User: The target, a DUF4279 domain-containing protein, offers this nanobody the very first residue of its chain, a methionine.

Target: MSVSIYYSARRTTPLTAAESATVERIVAARAETFPYDDEEGPYLYGPGDDGDDGILAGSTKLPGGDPGRWLPVTAHVLDSVTELRRAVGGAQWHVHMDDLDVPWDETEGYALPGMRDEALAAELGGLCDTSGTQDG

Starting nanobody: EVKLVESGGGLVQPGGSLRLSCAASGFKFEGADFGWYRQTPGKQRDLVADISIAGSDFYGDSVKGRFTISRDNTKNTVYLQMNSLKPEDTAVYYCAASNPIIDIKLYWGQGTQVTVSS

In silico complex, binder last:
């Protein structure tokens, strides 16, 4: 299966009307700045089957066919979820890629090591078509 | 209680078509990503195609342009339309589901054999 970022929030109180409006605005603004029109951006599908306390749930399927898109999409989605988390207080958030939990930092938000590294992005962009990425 | 049941496999001549189906039960179908994998003896399962909750699809290079994955939320079923079949498509095809709200692991069907014989 292609790798996806999954993001959910739990809280005993539902979203307020103001919080719901803010969530909608964040998602809409992030969709407008998403870098690719043929890749999946941030997507909320609701709490679904996540139990009584679920208030938000969503996922983004990461690019499978172009490794050069992987880091820009990942960074954009994690920044979007960071903004959502900061807008919806008092919730327990879970953000993960398969079985890898994405770490939260109070300053950086959700981020992976090297997420904004231009050299790593270029290296990943070369991986899918290059058996020659070794010094040959 | 999670159950995936593949069907539609069989013997077909090169250039022919088959449509695989995966009937899903025991979880909320709309909240899952689905994929089709295939396996030949002695090899790992290879991803053939997947489709996200949002409906975005992906195809392995060897099947792109020939295979189409789709989902029907009203029938709780995922399909793989396989056109222009080649002998190298011969494998056991497995349906897989990922529902991270329920569990972080993949759920697998039992597999259906596809044989493309020249």
């Amino acid at each position: 299966m292609s790798v996806s970022i999954y993001y959910s929030a739990r809280r005993t109180t539902p979203l307020t009307a103001a919080e719901s409006a803010t969530v909608e605005r964040i998602v809409a603004a992030r969709a407008e700045t998403f870098p690719y029109d043929d890749e999946e951006g941030p997507y909320l599908y609701g709490p679904g089957d996540d139990g009584d306390d679920g208030i938000l749930a969503g996922s983004t399927k990461l690019p499978g066919g172009d490794p050069g898109r992987w880091l820009p999409v990942t960074a954009h989605v994690l920044d979007s979820v960071t903004e959502l988390r900061r807008a919806v207080g008092g919730a327990q958030w879970h953000v993960h890629m398969d079985d890898l939990d994405v770490p939260w930092d109070e300053t950086e938000g959700y981020a992976l090591p090297g997420m904004r590294d231009e050299a790593l992005a270029a290296e990943l962009g070369g991986l899918c078509d290059t058996s020659g990425t070794q010094d040959g | 209680e999670v159950k995936l049941v593949e069907s539609g496999g069989g013997l077909v001549q090169p250039g022919g078509s088959l449509r695989l189906s995966c009937a899903a039960s025991g979880f909320k179908f709309e909240g899952a990503d689905f994929g089709w994998y295939r396996q030949t003896p002695g090899k790992q399962r290879d991803l053939v195609a997947d489709i996200s909750i949002a409906g975005s699809d992906f195809y392995g290079d060897s099947v792109k342009g020939r295979f189409t994955i789709s989902r029907d939320n009203t029938k709780n079923t995922v399909y793989l339309q396989m056109n222009s079949l080649k002998p190298e498509d011969t494998a056991v095809y497995y349906c897989a589901a990922s529902n991270p709200i329920i569990d972080i692991k993949l759920y697998w069907g039992q597999g259906t054999q596809v044989t493309v014989s020249s």

How do the two meet?

Reply: Every structure and every shift in binding here comes from computation, not measurement. Numbering runs sequentially along each chain, without an antibody scheme. Target Met1 lies against binder Tyr37, Leu47, Asp50 and Leu106. CDR2 covers target Glu40, Tyr43, Tyr45, Lys61 and Gly64, while CDR1 and CDR3 reach target Tyr6 and Asp49. Each design is compared with the reference, the best so far, initially the starting nanobody.

User: Binder Phe58 in CDR2 rests on target Gly64. What does Phe58 to Asn do?

Reply: It is predicted to be strongly deleterious, and no reliable pose emerges. Glycine leaves its backbone exposed for a flat ring to cover, a job the small, polar Asn probably cannot do.

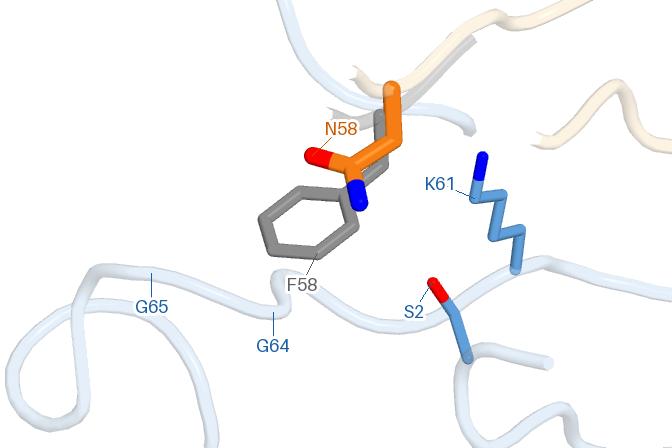
Phe58 to Asn, with the old side chain gray, the new one orange, and target Lys61, Gly64 and Gly65 blue. Only one of the repeated predictions is pictured each time, with dashes for its possible hydrogen bonds; the text follows the consensus of the predictions, so the two can differ.

User: Nearby, binder Ser56 touches and hydrogen-bonds to target Glu40. What about Ser56 to Arg?

Reply: The prediction is strongly deleterious, with the nanobody's placement uncertain. Although Arg complements the charge of Glu40, it may be too long for a spot that Ser already reaches.

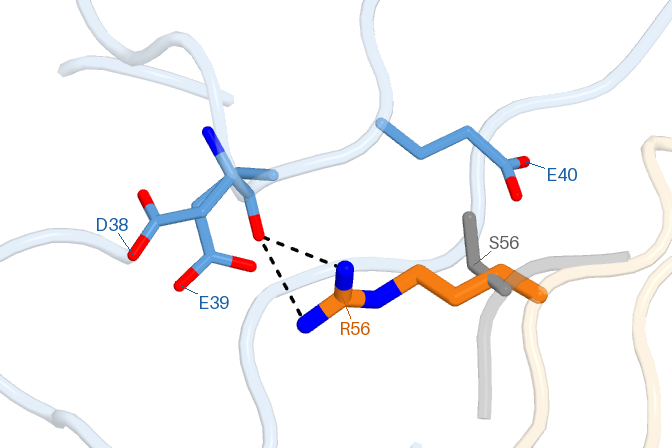
Ser56 to Arg beside target Asp38, Glu39 and Glu40.

User: Binder Gly35 in CDR1 only grazes target Met1. How does Gly35 to Tyr fare?

Reply: This change is predicted to be deleterious. There is no dependable pose to inspect, but a ring here could crowd the space around Met1.

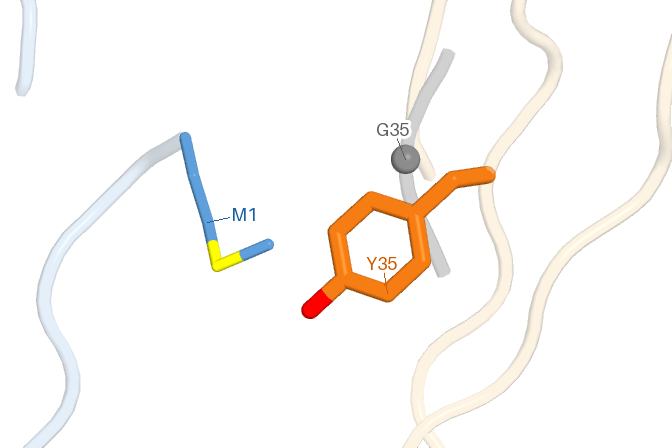
Gly35 to Tyr beside target Met1.

User: Binder Ala54 in CDR2 sits against target Glu40 and Tyr43. And Ala54 to Tyr?

Reply: A strongly deleterious effect is predicted, without a convincing bound arrangement. The space that holds a methyl group probably cannot take an aromatic ring.

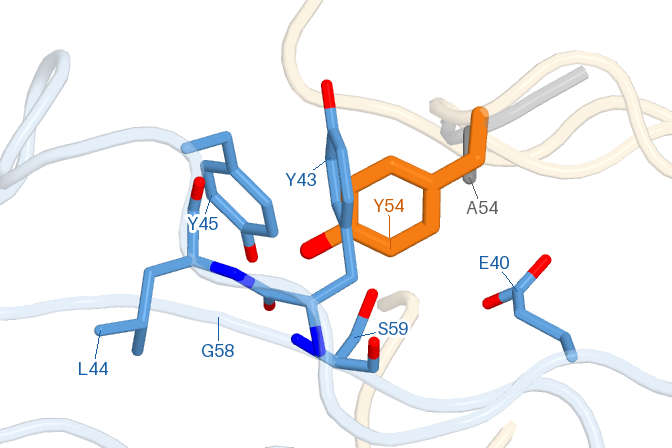
Ala54 to Tyr, laid onto the reference pose, among target Glu40, Tyr43 and Tyr45.

User: Binder Glu30 in CDR1 has no lasting contact with the target. What happens with Glu30 to Arg?

Reply: It is predicted to be beneficial, and this design becomes the reference. Arg30 lies against target Tyr45 and Gly48, hydrogen-bonds to the backbone of target Gly46 and forms a salt bridge with target Asp50. Binder Ile53 also picks up target Tyr43. This target loop is acidic, so trading a negative charge for a positive one probably suits it.

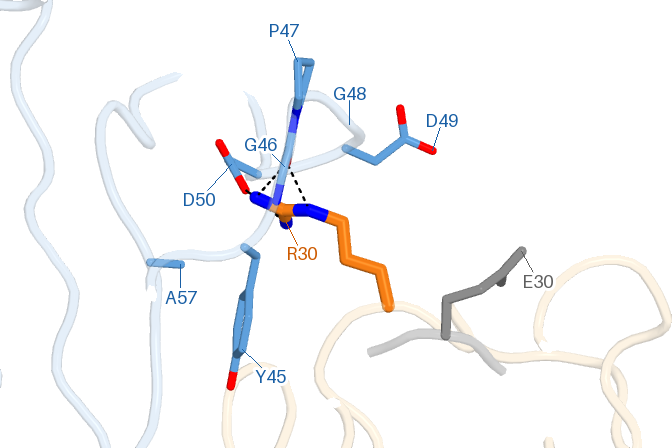
Glu30 to Arg with target Tyr45, Gly46, Gly48, Asp49 and Asp50.

User: Binder Asp57 in CDR2 just brushes target Lys61. What about Asp57 to Tyr?

Reply: That design is predicted to be deleterious. Tyr57 makes the same marginal contact, so the contacts do not explain the loss.

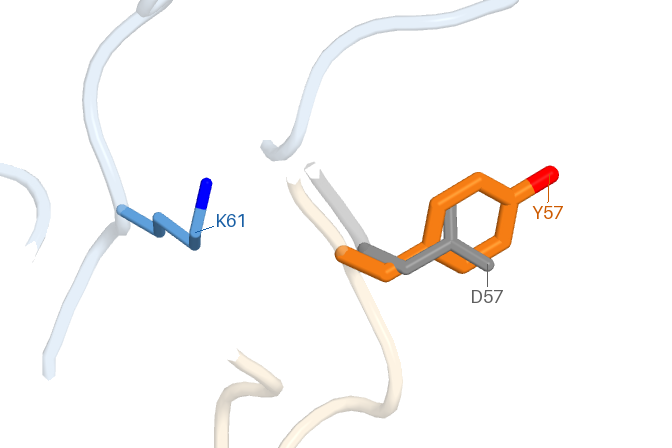
Asp57 to Tyr near target Lys61.

User: Back at binder Ala54, against target Glu40 and Tyr43, how does Ala54 to Leu do?

Reply: The change is predicted to be strongly deleterious and leaves no trustworthy pose. An aliphatic side chain fares as poorly as an aromatic one, which points to size as the problem.

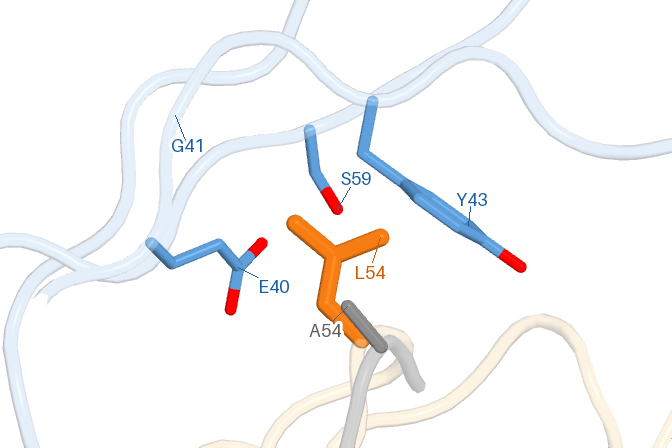
Ala54 to Leu, laid onto the reference pose, near target Glu40, Tyr43 and Ser59.

User: In the reference, binder Ile101 in CDR3 leans on target Tyr45. What does Ile101 to Lys do?

Reply: It is predicted to be neutral, so Ile stays. Lys101 forms a salt bridge with target Asp52, and binder Ser98 meets target Met1. However, binder Arg30 loses its contacts with target Tyr45, Gly46 and Asp50. The gains and losses plausibly cancel.

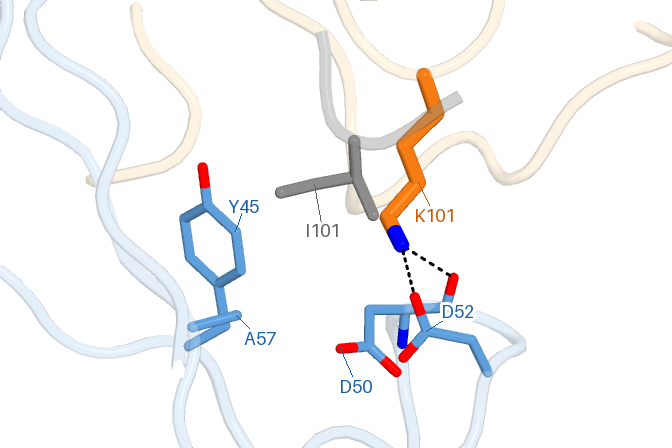
Ile101 to Lys with target Tyr45, Asp50 and Asp52.

User: Binder Phe58 still covers target Gly64. What does Phe58 to Asn do with Arg30 in place?

Reply: Once again the prediction is strongly deleterious, with no settled pose. The Arg in CDR1 apparently cannot make up for losing this ring in CDR2.

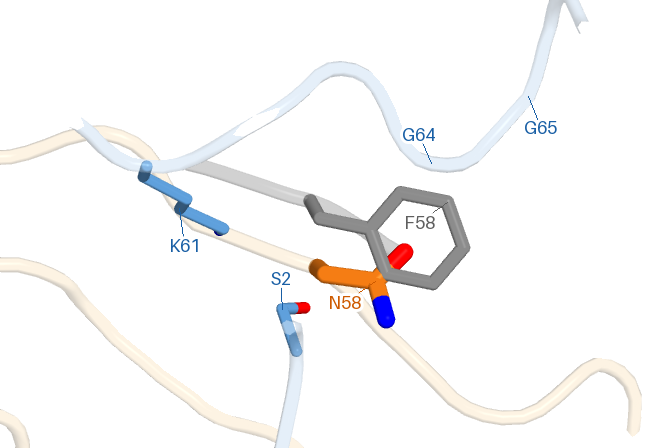
Phe58 to Asn near target Ser2, Lys61, Gly64 and Gly65.

User: Binder Gly31 in CDR1 scarcely reaches target Tyr45. What about Gly31 to Leu?

Reply: This is predicted to be strongly beneficial, and Leu31 joins Arg30 in the reference. Leu31 rests on target Asp49, which now forms a salt bridge with Arg30. In CDR3, binder Asn99 hydrogen-bonds to target Tyr45 and binder Ile102 lies against it. In exchange, binder Lys28 leaves Asp49, and Arg30 gives up target Tyr45 and Gly46. Leu probably fills space that Gly leaves empty and helps the neighboring loops settle.

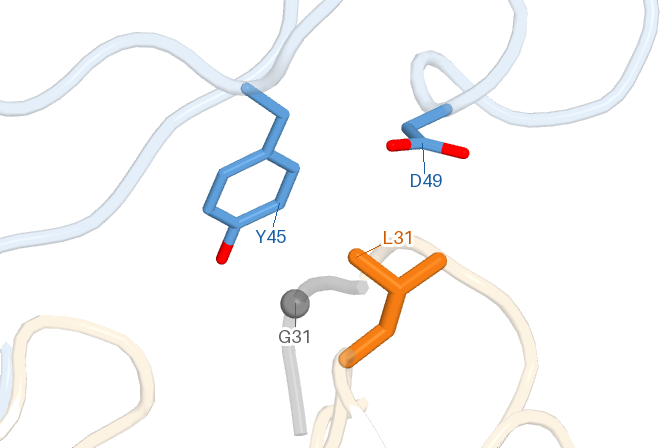
Gly31 to Leu with target Tyr45 and Asp49.

User: With binder Arg30 now paired with target Asp49, how does Arg30 to Tyr fare?

Reply: The predicted effect is deleterious. Tyr30 finds no stable partner, and binder Ile101 and Ile102 lose target Tyr45, although Leu31 gains it. Neither Glu nor Tyr engages the target from here, suggesting that the long, positive side chain matters.

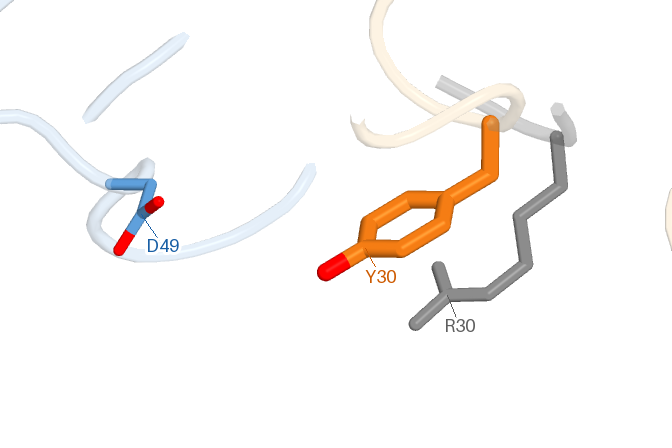
Arg30 to Tyr near target Asp49.

User: What about Ser56 to Glu, at the binder position that hydrogen-bonds to target Glu40?

Reply: It is predicted to be strongly deleterious, and the complex cannot be placed reliably. Repulsion from Glu40 may contribute, but Arg also fares badly, so excess length is the likelier shared cause.

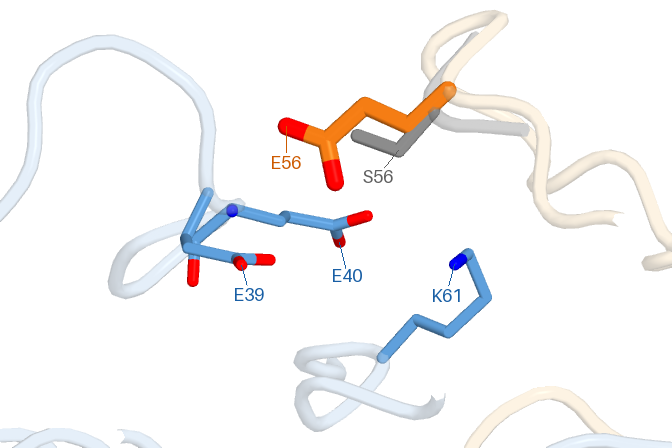
Ser56 to Glu, laid onto the reference pose, near target Glu39, Glu40 and Lys61.

User: Binder Ser98 in CDR3 touches target Met1. What does Ser98 to Lys do?

Reply: The change is predicted to be beneficial and is carried into the reference. Lys98 keeps the Met1 contact, hydrogen-bonds to the backbone of target Ser2 and forms a salt bridge with target Asp98. The pose shifts: binder Leu31 meets target Tyr45, binder Asp33 hydrogen-bonds to target Tyr6, and binder Phe58 extends to target Gly65. Binder Asn99 and Ile101 let go of Tyr45, and Ile101 also leaves Tyr6. Lys seems to fit because its hydrocarbon stem can line Met1 while its charged tip reaches polar partners.

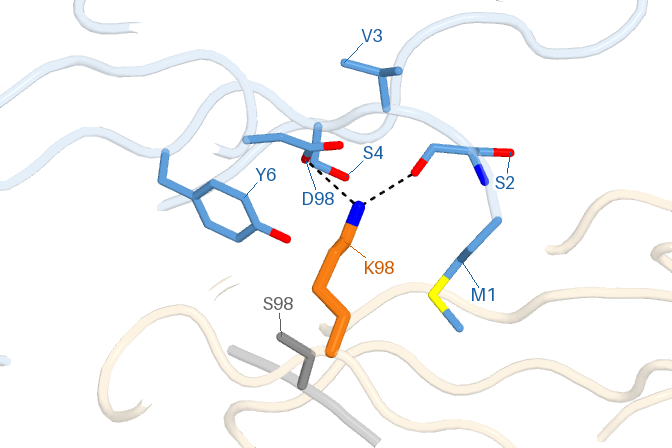
Ser98 to Lys with target Met1, Ser2, Tyr6 and Asp98.

User: Binder Ile53 in CDR2 lies on target Tyr45. And Ile53 to His?

Reply: That one is predicted to be strongly deleterious. His53 touches target Tyr43, Tyr45 and Ser59, hydrogen-bonding to the last. Binder Lys28 gains a hydrogen bond to the backbone of target Gly48, and binder Asp50 a salt bridge with target Lys61. Yet binder Asp33 loses its bond to Tyr6, and binder Ala54 comes off Glu40. The polar ring may be costly to bury and may displace its neighbors.

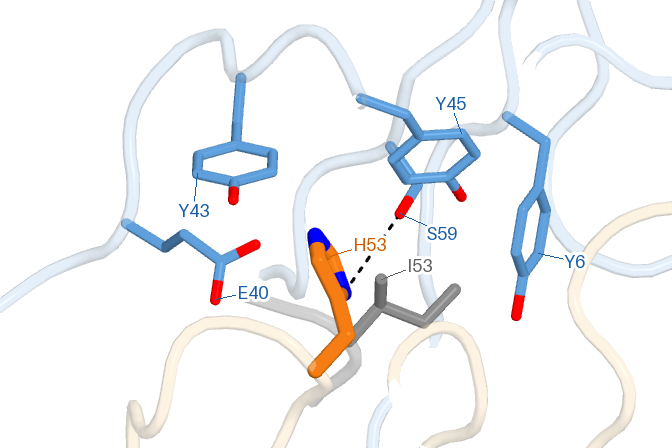
Ile53 to His among target Tyr43, Tyr45 and Ser59.

User: Binder Lys98 engages target Met1, Ser2 and Asp98. What happens with Lys98 to Met?

Reply: A deleterious result is predicted. Met98 trades all three partners for target Tyr6, which binder Ile104 loses, while binder Lys28 bonds to the backbone of target Gly48. Met has similar length but no charge, so the amino group of Lys probably matters.

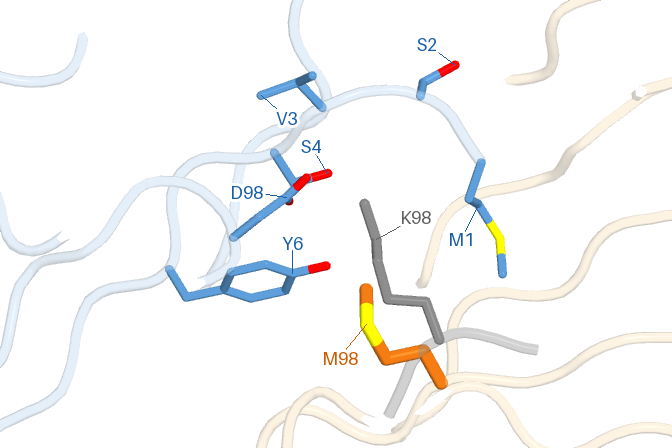
Lys98 to Met with target Met1, Ser2, Tyr6 and Asp98.

User: Binder Ile104 in CDR3 nestles against target Tyr6, His96, Asp98 and Asp99. What about Ile104 to Leu?

Reply: The prediction is neutral, and the reference keeps Ile. Leu104 holds the same partners except Asp99, so this patch appears to accept either hydrophobic shape.

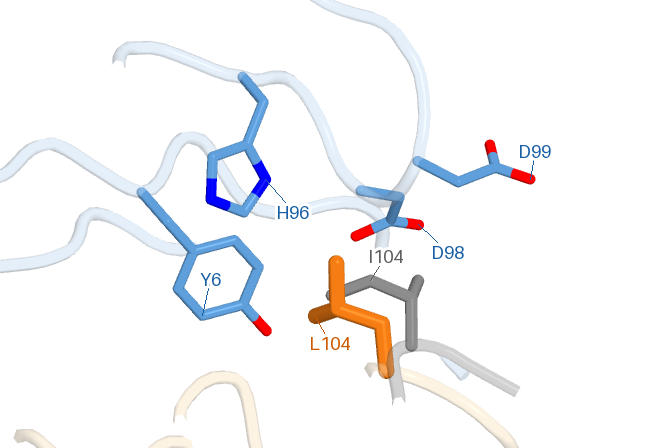
Ile104 to Leu with target Tyr6, His96, Asp98 and Asp99.

User: Returning to binder Lys98 and its contacts with target Met1, Ser2 and Asp98, how does Lys98 to His do?

Reply: It is predicted to be deleterious. His98 instead touches and hydrogen-bonds to target Tyr6. Binder Tyr37, Phe58 and Ile104 lose their packing against target Met1, Gly65 and Tyr6, respectively. Shorter and mostly uncharged, His probably cannot replace the salt bridge, which Ser and Met also lack.

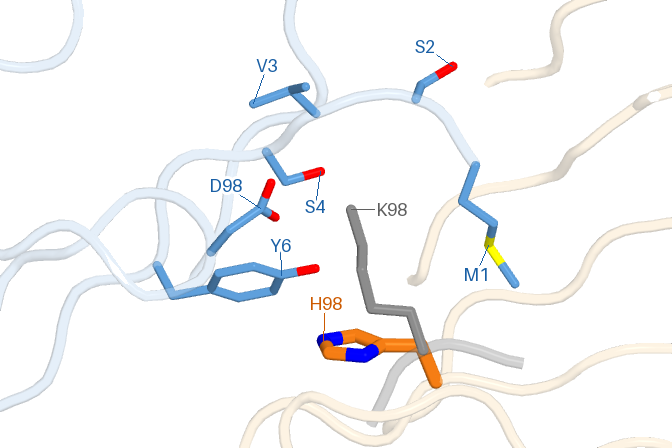
Lys98 to His with target Met1, Ser2, Tyr6 and Asp98.

User: Binder Asp33 in CDR1 hydrogen-bonds to target Tyr6. What does Asp33 to Phe do?

Reply: This change is predicted to be deleterious. Phe33 touches target Met1, Ser4, Tyr6 and Ser59, and binder Lys28, Ser56 and Ile101 gain contacts with target Asp49, Lys61 and Tyr45, respectively. But the hydrogen bond to Tyr6 disappears, as does that from binder Lys98 to target Ser2, and binder Tyr37 and Phe58 lose packing against Met1 and Gly65. The ring likely disturbs polar bonds worth more than the surface it adds.

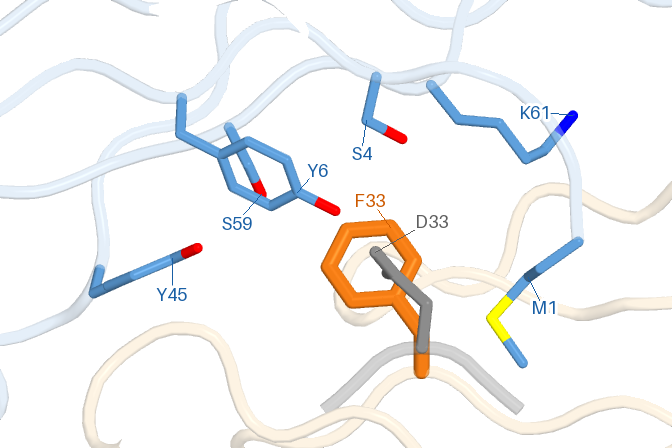
Asp33 to Phe among target Met1, Ser4, Tyr6 and Ser59.

User: Which design comes out best overall?

Reply: The one carrying Glu30 to Arg, Gly31 to Leu and Ser98 to Lys. Together these are predicted to be strongly beneficial relative to the start, and the interface is modelled with confidence.

Its sequence: EVKLVESGGGLVQPGGSLRLSCAASGFKFRLADFGWYRQTPGKQRDLVADISIAGSDFYGDSVKGRFTISRDNTKNTVYLQMNSLKPEDTAVYYCAAKNPIIDIKLYWGQGTQVTVSS

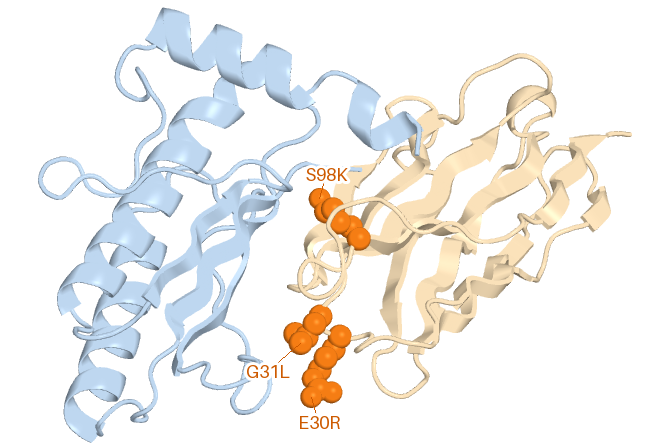
The whole final complex, with the target pale blue, the binder pale orange and the side chains that differ from the start as orange spheres.

User: What does this target want from a binder?

Reply: The predictions favor long, positive side chains where they reach the target's acids: binder Arg30 at target Asp49, and binder Lys98 at target Asp98. They also favor hydrophobic cover, with binder Leu31 and Ile53 on target Tyr45, Phe58 over target Gly64 and Gly65, and Ile or Leu at binder position 104. Short polar residues suit two other spots, binder Asp33 at target Tyr6 and binder Ser56 at target Glu40. Binder Tyr37, Leu47, Asp50 and Leu106 surround target Met1, though no design tests them.

The predictions disfavor bulk at binder positions 33, 35, 54 and 56, as well as His at 53, Tyr at 57 and Asn at 58. Positive charge needs the appropriate place, since Lys at 101 brings no net gain and Arg at 56 costs heavily. Extra contacts appear to help only when they outweigh those they displace.